# Substitutions in a minibinder for a rubber tree phosphotransfer protein

The surface covered by this binder, on the histidine-containing phosphotransfer protein of *Hevea brasiliensis*, was largely helical: a patch of leucine, phenylalanine and small residues, bordered by polar and charged side chains. The 93-residue minibinder lay across it mainly through its first two helices.

Target sequence: MENDPLRQQIATVKQSLLDEGTVEPHFFHLEQLQSPEDPNFLERAIGLLYTDSMKVTNDMERLLENQPVDFAAIIRLVQQLRGMSASLGAQKVKERVLALLGNCEQGHVERSKASLQVLKLELGTLKARLDPYFQLVRQARPANGAGGGPP

Starting binder: SLDIKELANGFRTFLLNLLPSFKHKSKIHSEVLVSVFKVLLEEFPPEERKKFFKLVMEIFEEIMKEYGGEYPGVAEVFKEVKEEFEKFMKEEE

Computed backbone of the complex, before any changes:
Amino acid sequence: MENDPLRQQIATVKQSLLDEGTVEPHFFHLEQLQSPEDPNFLERAIGLLYTDSMKVTNDMERLLENQPVDFAAIIRLVQQLRGMSASLGAQKVKERVLALLGNCEQGHVERSKASLQVLKLELGTLKARLDPYFQLVRQARPANGAGGGPP
Amino acid sequence: SLDIKELANGFRTFLLNLLPSFKHKSKIHSEVLVSVFKVLLEEFPPEERKKFFKLVMEIFEEIMKEYGGEYPGVAEVFKEVKEEFEKFMKEEE
Repeated sequence: MENDPLRQQIATVKQSLLDEGTVEPHFFHLEQLQSPEDPNFLERAIGLLYTDSMKVTNDMERLLENQPVDFAAIIRLVQQLRGMSASLGAQKVKERVLALLGNCEQGHVERSKASLQVLKLELGTLKARLDPYFQLVRQARPANGAGGGPP
Repeated sequence: SLDIKELANGFRTFLLNLLPSFKHKSKIHSEVLVSVFKVLLEEFPPEERKKFFKLVMEIFEEIMKEYGGEYPGVAEVFKEVKEEFEKFMKEEE
């Protein structure tokens, strides 16, 4: 009974996230990998993106303050974020990573600093949009915690 | 920029996080990983895709060597992904 309205709400939120371009469809395909042994795989995987990107963007900020700027080092970090965000289907984050990459490849220090801040804001937005989704998914799970995967 | 190893490093991290799900082999795992692979190939111009494919096969072999005994489903899933990917690469030529 209650799962029907909650399942409908989850479906509506999924569609909103897709329509906004927050995530690509394969982000939700990853939920199919969840199992009783690993019921929170997708939430855990996106959480690692948040943690790793914080470390990487902090390193980039430090590197951008050096004289001269070592853009080769920054580009290696940007490519790592590109791989992580593309693997998870974090489309808007990937777009910001690509913009940062372009500025770094051209050696534009101030543009690189600006696009890095836009990337950091996008990561915060992603978390703000996905946290309510995962709260709904957790509410929809059986009370005994026996199942994996989303409703 | 051709920092293909660092992009693949991001995918390697994703695979390592997926390992607990491989305790039981699953056709769904193969289908989902093929989908992720196709998305990653779109990050490269066609002339670089062979290099990326070879690097990912090295990553698969490293993971199977290190974790294949602990996660017996890994080898079958990676074999199926390799086969689908070889078909995809032939169609791109």

All structures and effects on binding were computed, not measured. Each variant was compared with the template, the best design up to that point, and its substitutions were carried forward only where stated.

## G10E

Binder G10, in helix 1, grazed target Q80, G83, M84 and S87. Glutamate here was predicted to weaken binding greatly. No reliable bound arrangement emerged, probably because the helices lay too close to admit a long, charged side chain.

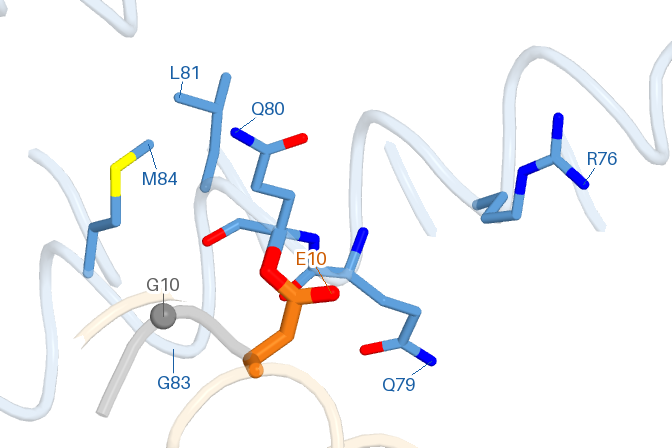
G10E, with the old residue gray, the new orange, and target residues including Q80, G83 and M84 blue. Dashes in these pictures mark polar contacts in a single prediction; some don't hold up in repeat predictions, and the text doesn't count them.

## E6Q

Binder E6, in helix 1, rested against target R76 and Q79. With glutamine, predicted binding was essentially unchanged. The same contacts persisted, suggesting that the negative charge contributed little.

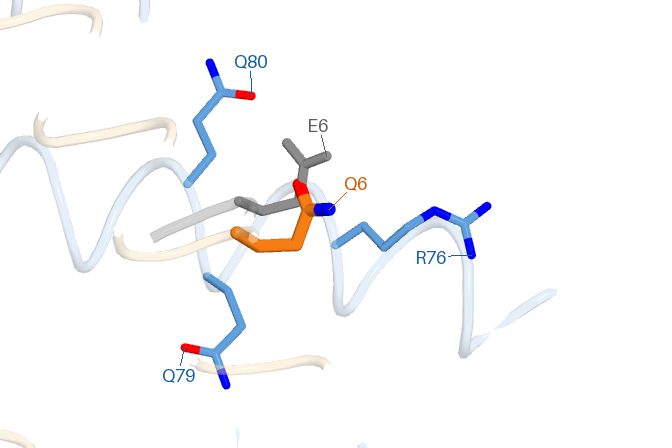
E6Q with target R76, Q79 and Q80.

## E6R and L18K

This variant replaced both E6, beside target R76 and Q79, and L18, which met target L33 and F41 farther along helix 1. Predicted affinity fell sharply, and the binder could not be placed with confidence. Repulsion from R76 or burial of lysine against hydrophobic residues could have been responsible.

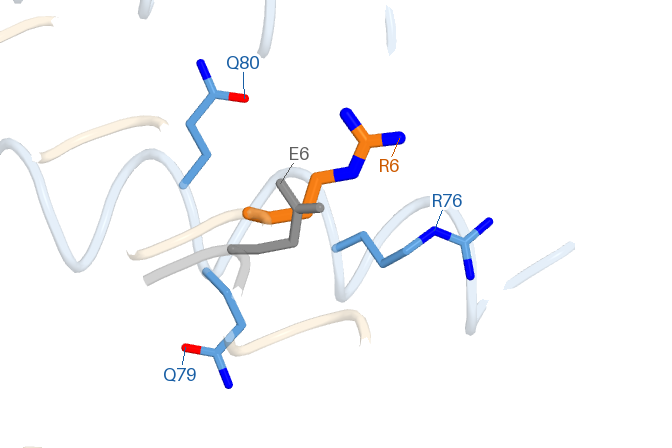
E6R with target R76, Q79 and Q80.

## H29V

The binder's H29, in helix 2, lay against target L33. The valine variant scored about level with the template. Valine also reached L33, so this contact apparently did not require the histidine ring.

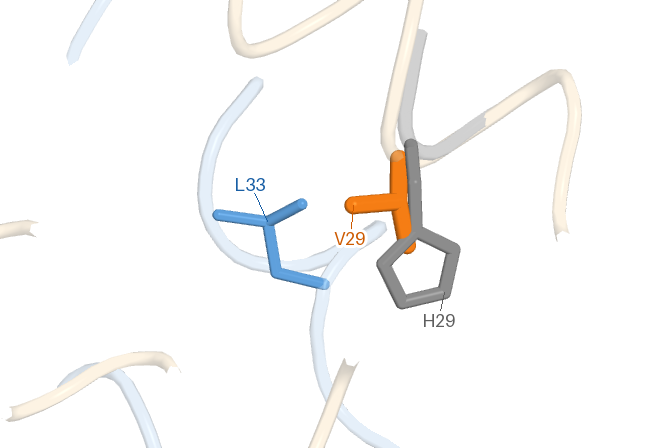
Binder H29V with target L33.

## G10A

Alanine added only a methyl group where binder G10 skimmed target Q80, G83, M84 and S87. Predicted binding was much weaker, with no dependable model of the complex. Together with G10E, this suggested that even the smallest addition crowded the target helix.

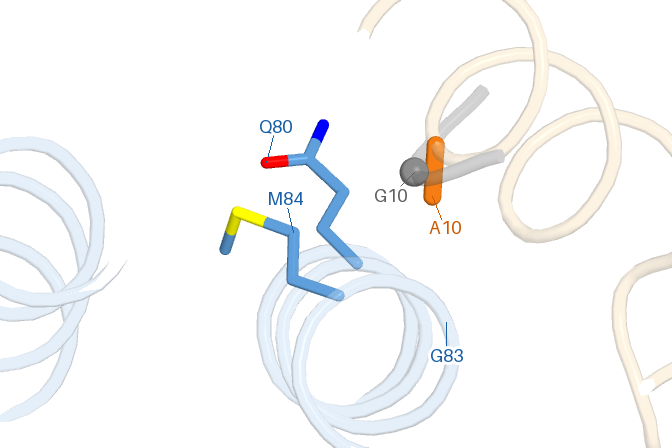
G10A with target Q80, G83 and M84.

## N17L

Binder N17, in helix 1, hydrogen-bonded through its backbone to target R44. Leucine left predicted affinity about the same. It packed against target F41, R44, A45 and L48, but binder P20 lost contact with target D38, and binder S21 lost its bond to the target L33 backbone. Gains and losses may have cancelled.

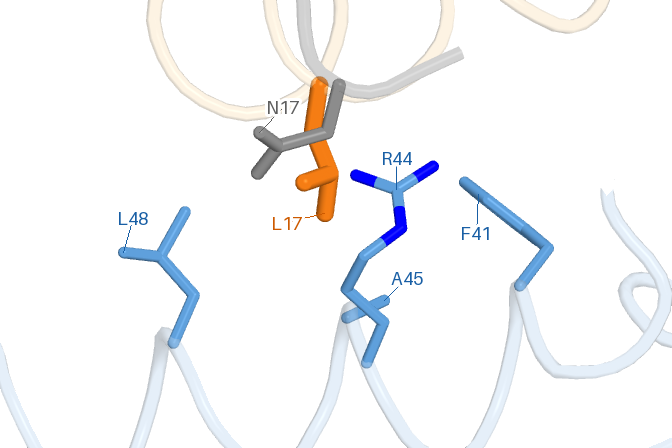
N17L with target F41, R44, A45 and L48.

## L18F and V32I

Binder L18 touched target L33 and F41, while V32 met that same leucine from helix 2. The paired substitutions were predicted to impair binding. F18 retained only F41, I32 touched target H29 and L33, and binder P20 parted from target D38. Added bulk at either position may have disturbed the fit.

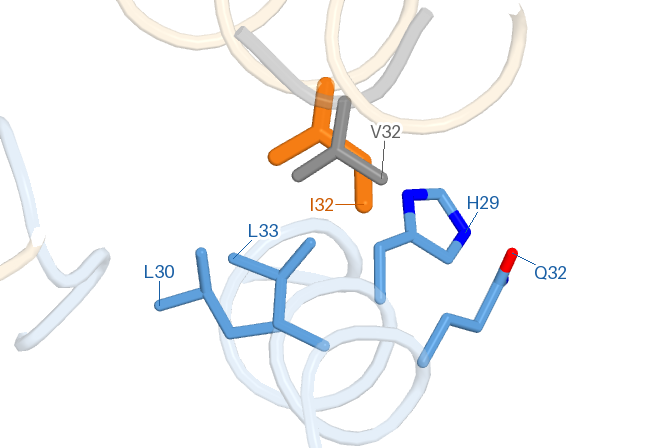
V32I with target H29, L30, Q32 and L33.

## L18F

Here binder L18, the neighbour of target L33 and F41, was replaced alone. The variant scored below the template. Although the ring reached target L30, L33 and F41, the binder lost its N17 bond to R44, its P20 contact with D38 and its S21 bond to the L33 backbone. The larger side chain probably displaced this stretch of helix 1.

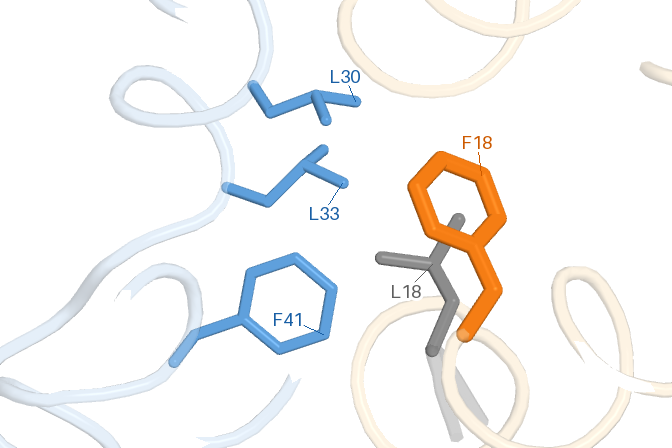
L18F with target L30, L33 and F41.

## D3N and F14M

In helix 1, D3 touched target Q79, and F14 nestled among target L30, F41, S87 and L88. Replacing both was predicted to weaken binding severely, and no trustworthy placement resulted. Removing the aromatic ring from its largely hydrophobic pocket seemed the likelier cause, although neither substitution was tested alone.

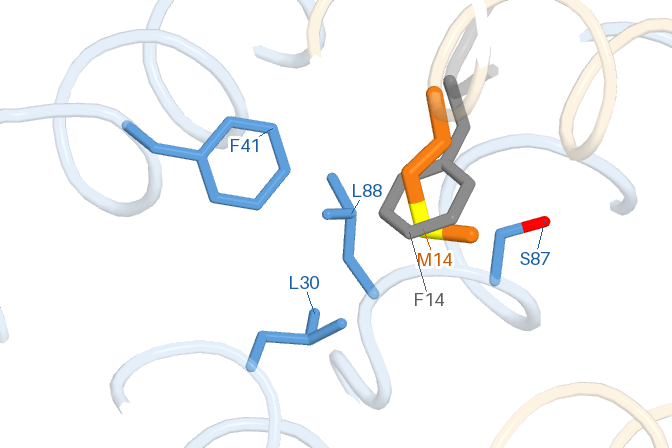
F14M with target L30, F41, S87 and L88.

## S21H

Binder S21, late in helix 1, hydrogen-bonded to target D38 and the target L33 backbone. With histidine, predicted affinity fell. H21 kept these bonds and packed against target L33, D38 and F41, but binder N17 and P20 lost their respective links to R44 and D38. As with L18F, bulk appeared to come at the neighbours' expense.

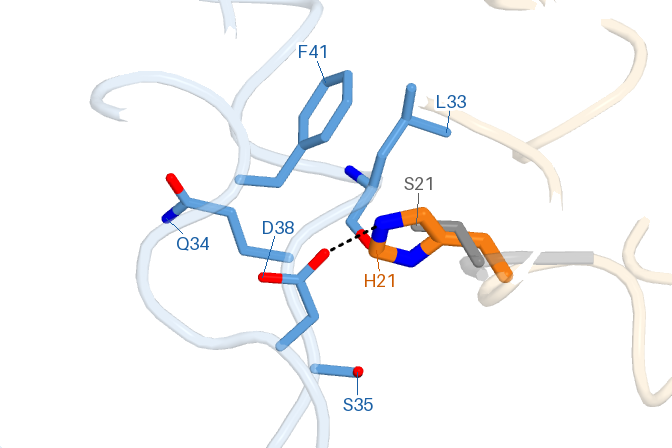
S21H with target L33, D38 and F41.

## V32L and E43M

In helix 2, V32 contacted target L33, while E43 formed salt bridges with target R82 and K94 and a backbone hydrogen bond to R82. Predicted binding was weaker for the double variant. Its placement was too uncertain to assign contacts. Methionine could not form salt bridges, a plausible cost, but crowding by leucine was also possible.

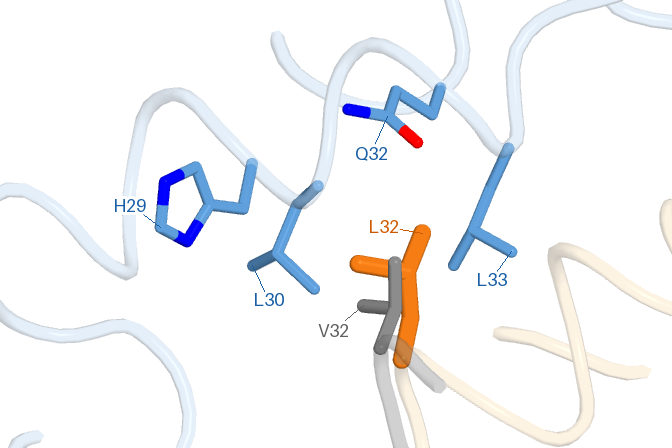
V32L with target H29, L30, Q32 and L33.

## H24K

Binder H24, in the loop between the helices, hydrogen-bonded to target E37. Lysine made no clear difference to predicted binding. It lay against E37 without that bond, target Q32 touched binder V32 instead of I28, and binder P20 left target D38. The positive charge seemingly offered no net advantage.

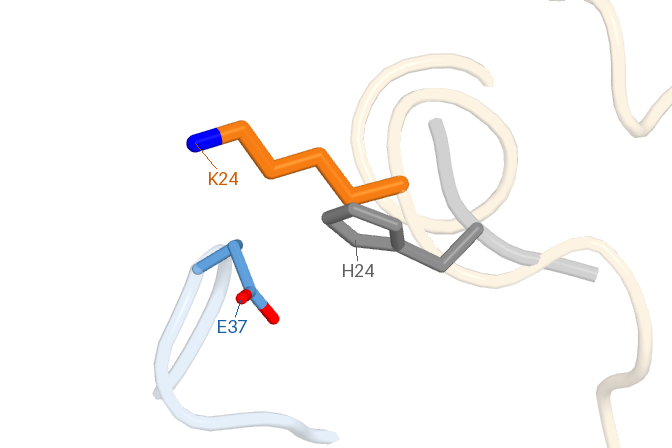
H24K with target E37, the old binder superimposed on the new pose.

## S35E

The binder's S35, in helix 2, only brushed target H26 and H29. Glutamate was predicted to strengthen binding, and this variant became the template. E35 packed against both histidines and hydrogen-bonded to target H29. Its longer reach probably outweighed the loss of the bond between binder S21 and the target L33 backbone.

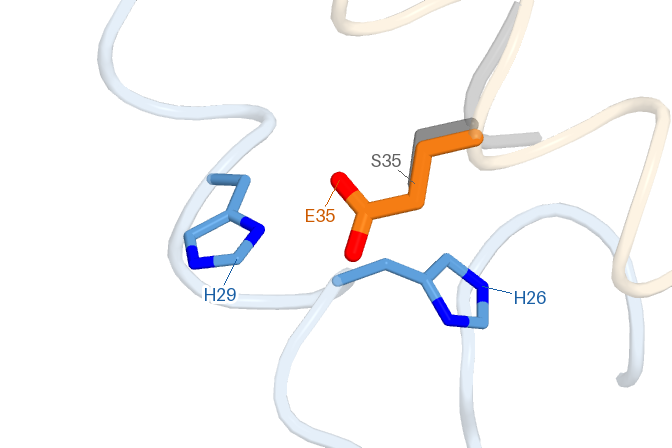
Binder S35E with target H26 and H29.

## D3E

Binder D3 leaned on target Q79 at the start of helix 1. Lengthening it to glutamate left predicted affinity roughly where it was. E3 kept that contact but lay near the similarly charged target E105, and binder E43 lost its packing against target R82. The extra length apparently found no useful partner.

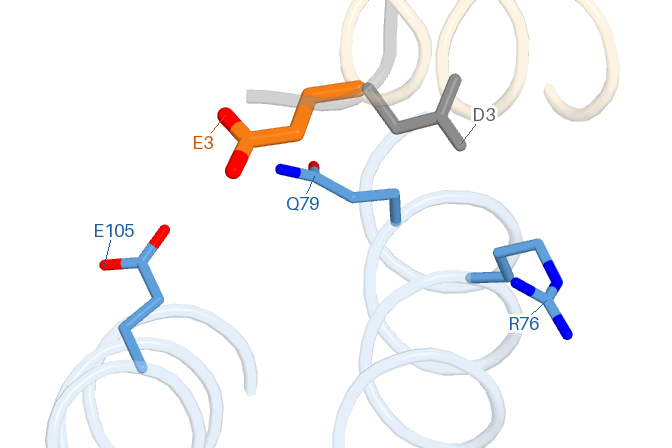
D3E with target R76, Q79 and E105.

## N17A and L18A

Alanines replaced binder N17, whose backbone bonded to target R44, and L18, which touched target L33 and F41. Predicted affinity rose substantially, and both substitutions joined S35E in the template.

A17 preserved the backbone bond, and A18 still touched F41. Binder S21 regained its bond to the target L33 backbone, and binder H29 gained one to the target Q32 backbone, although binder E43 lost packing against target K94. Smaller side chains may have let the binder settle more closely, consistent with the penalty for L18F, but neither alanine could be credited separately.

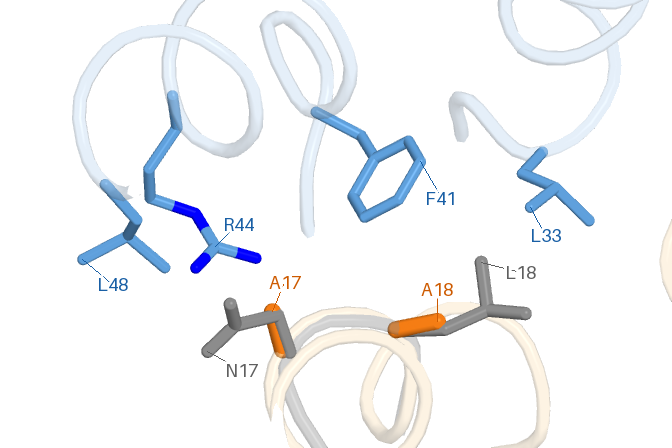
N17A and L18A with target L33, F41, R44 and L48.

## D3E and V36T

Binder D3 touched target Q79 near the negatively charged E105, and V36, in helix 2, rested on target S87. This variant scored on a par with the template and was not kept. E3 contacted target I75 and Q79, while T36 retained S87 and hydrogen-bonded to target H26, as did binder E35. The added contacts did not explain the unchanged result.

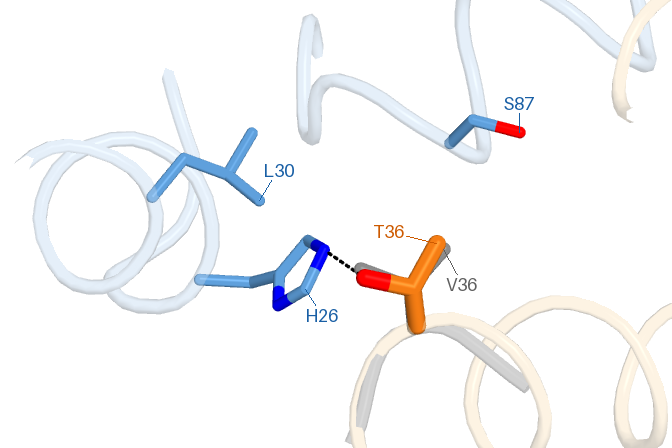
V36T with target H26, L30 and S87.

## The final design: N17A, L18A and S35E

The best design carried N17A, L18A and S35E, and its predicted binding was far stronger than that of the starting binder, with a confidently modelled interface.

Final binder: SLDIKELANGFRTFLLAALPSFKHKSKIHSEVLVEVFKVLLEEFPPEERKKFFKLVMEIFEEIMKEYGGEYPGVAEVFKEVKEEFEKFMKEEE

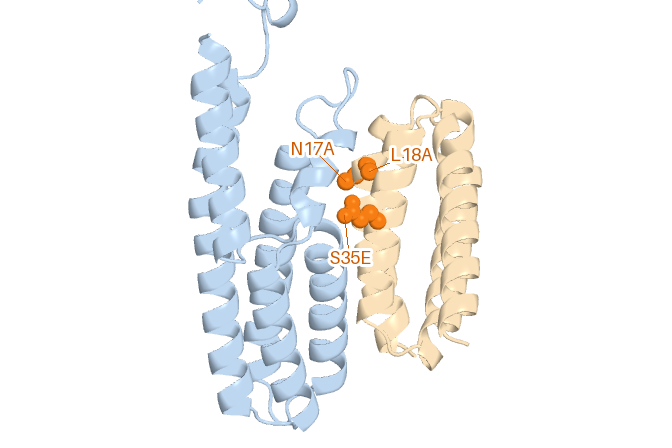
The final complex, with the target pale blue, the binder pale orange and the substituted side chains as orange spheres.

On binder helix 1, the predictions favored glycine at position 10, facing target G83 and M84, and a compact hydrogen-bonding serine at 21. Alanines at 17 and 18 were favored as a pair. On helix 2, they favored glutamate at 35, long enough to engage target H26 and H29. Paired substitutions gave more tentative support to keeping phenylalanine at 14 in the hydrophobic pocket, valine at 32 against target L33, and glutamate at 43 beside target R82 and K94.

Binder positions 3, 6, 24, 29 and 36 each tolerated a substitution without predicted benefit. The predictions disfavored adding a side chain at 10, bulky rings at 18 or 21 and, at least in combination, positive charges at 6 and 18. Overall, they favored small residues where helix 1 approached the target closely, and additional contacts alone were a poor guide to predicted affinity.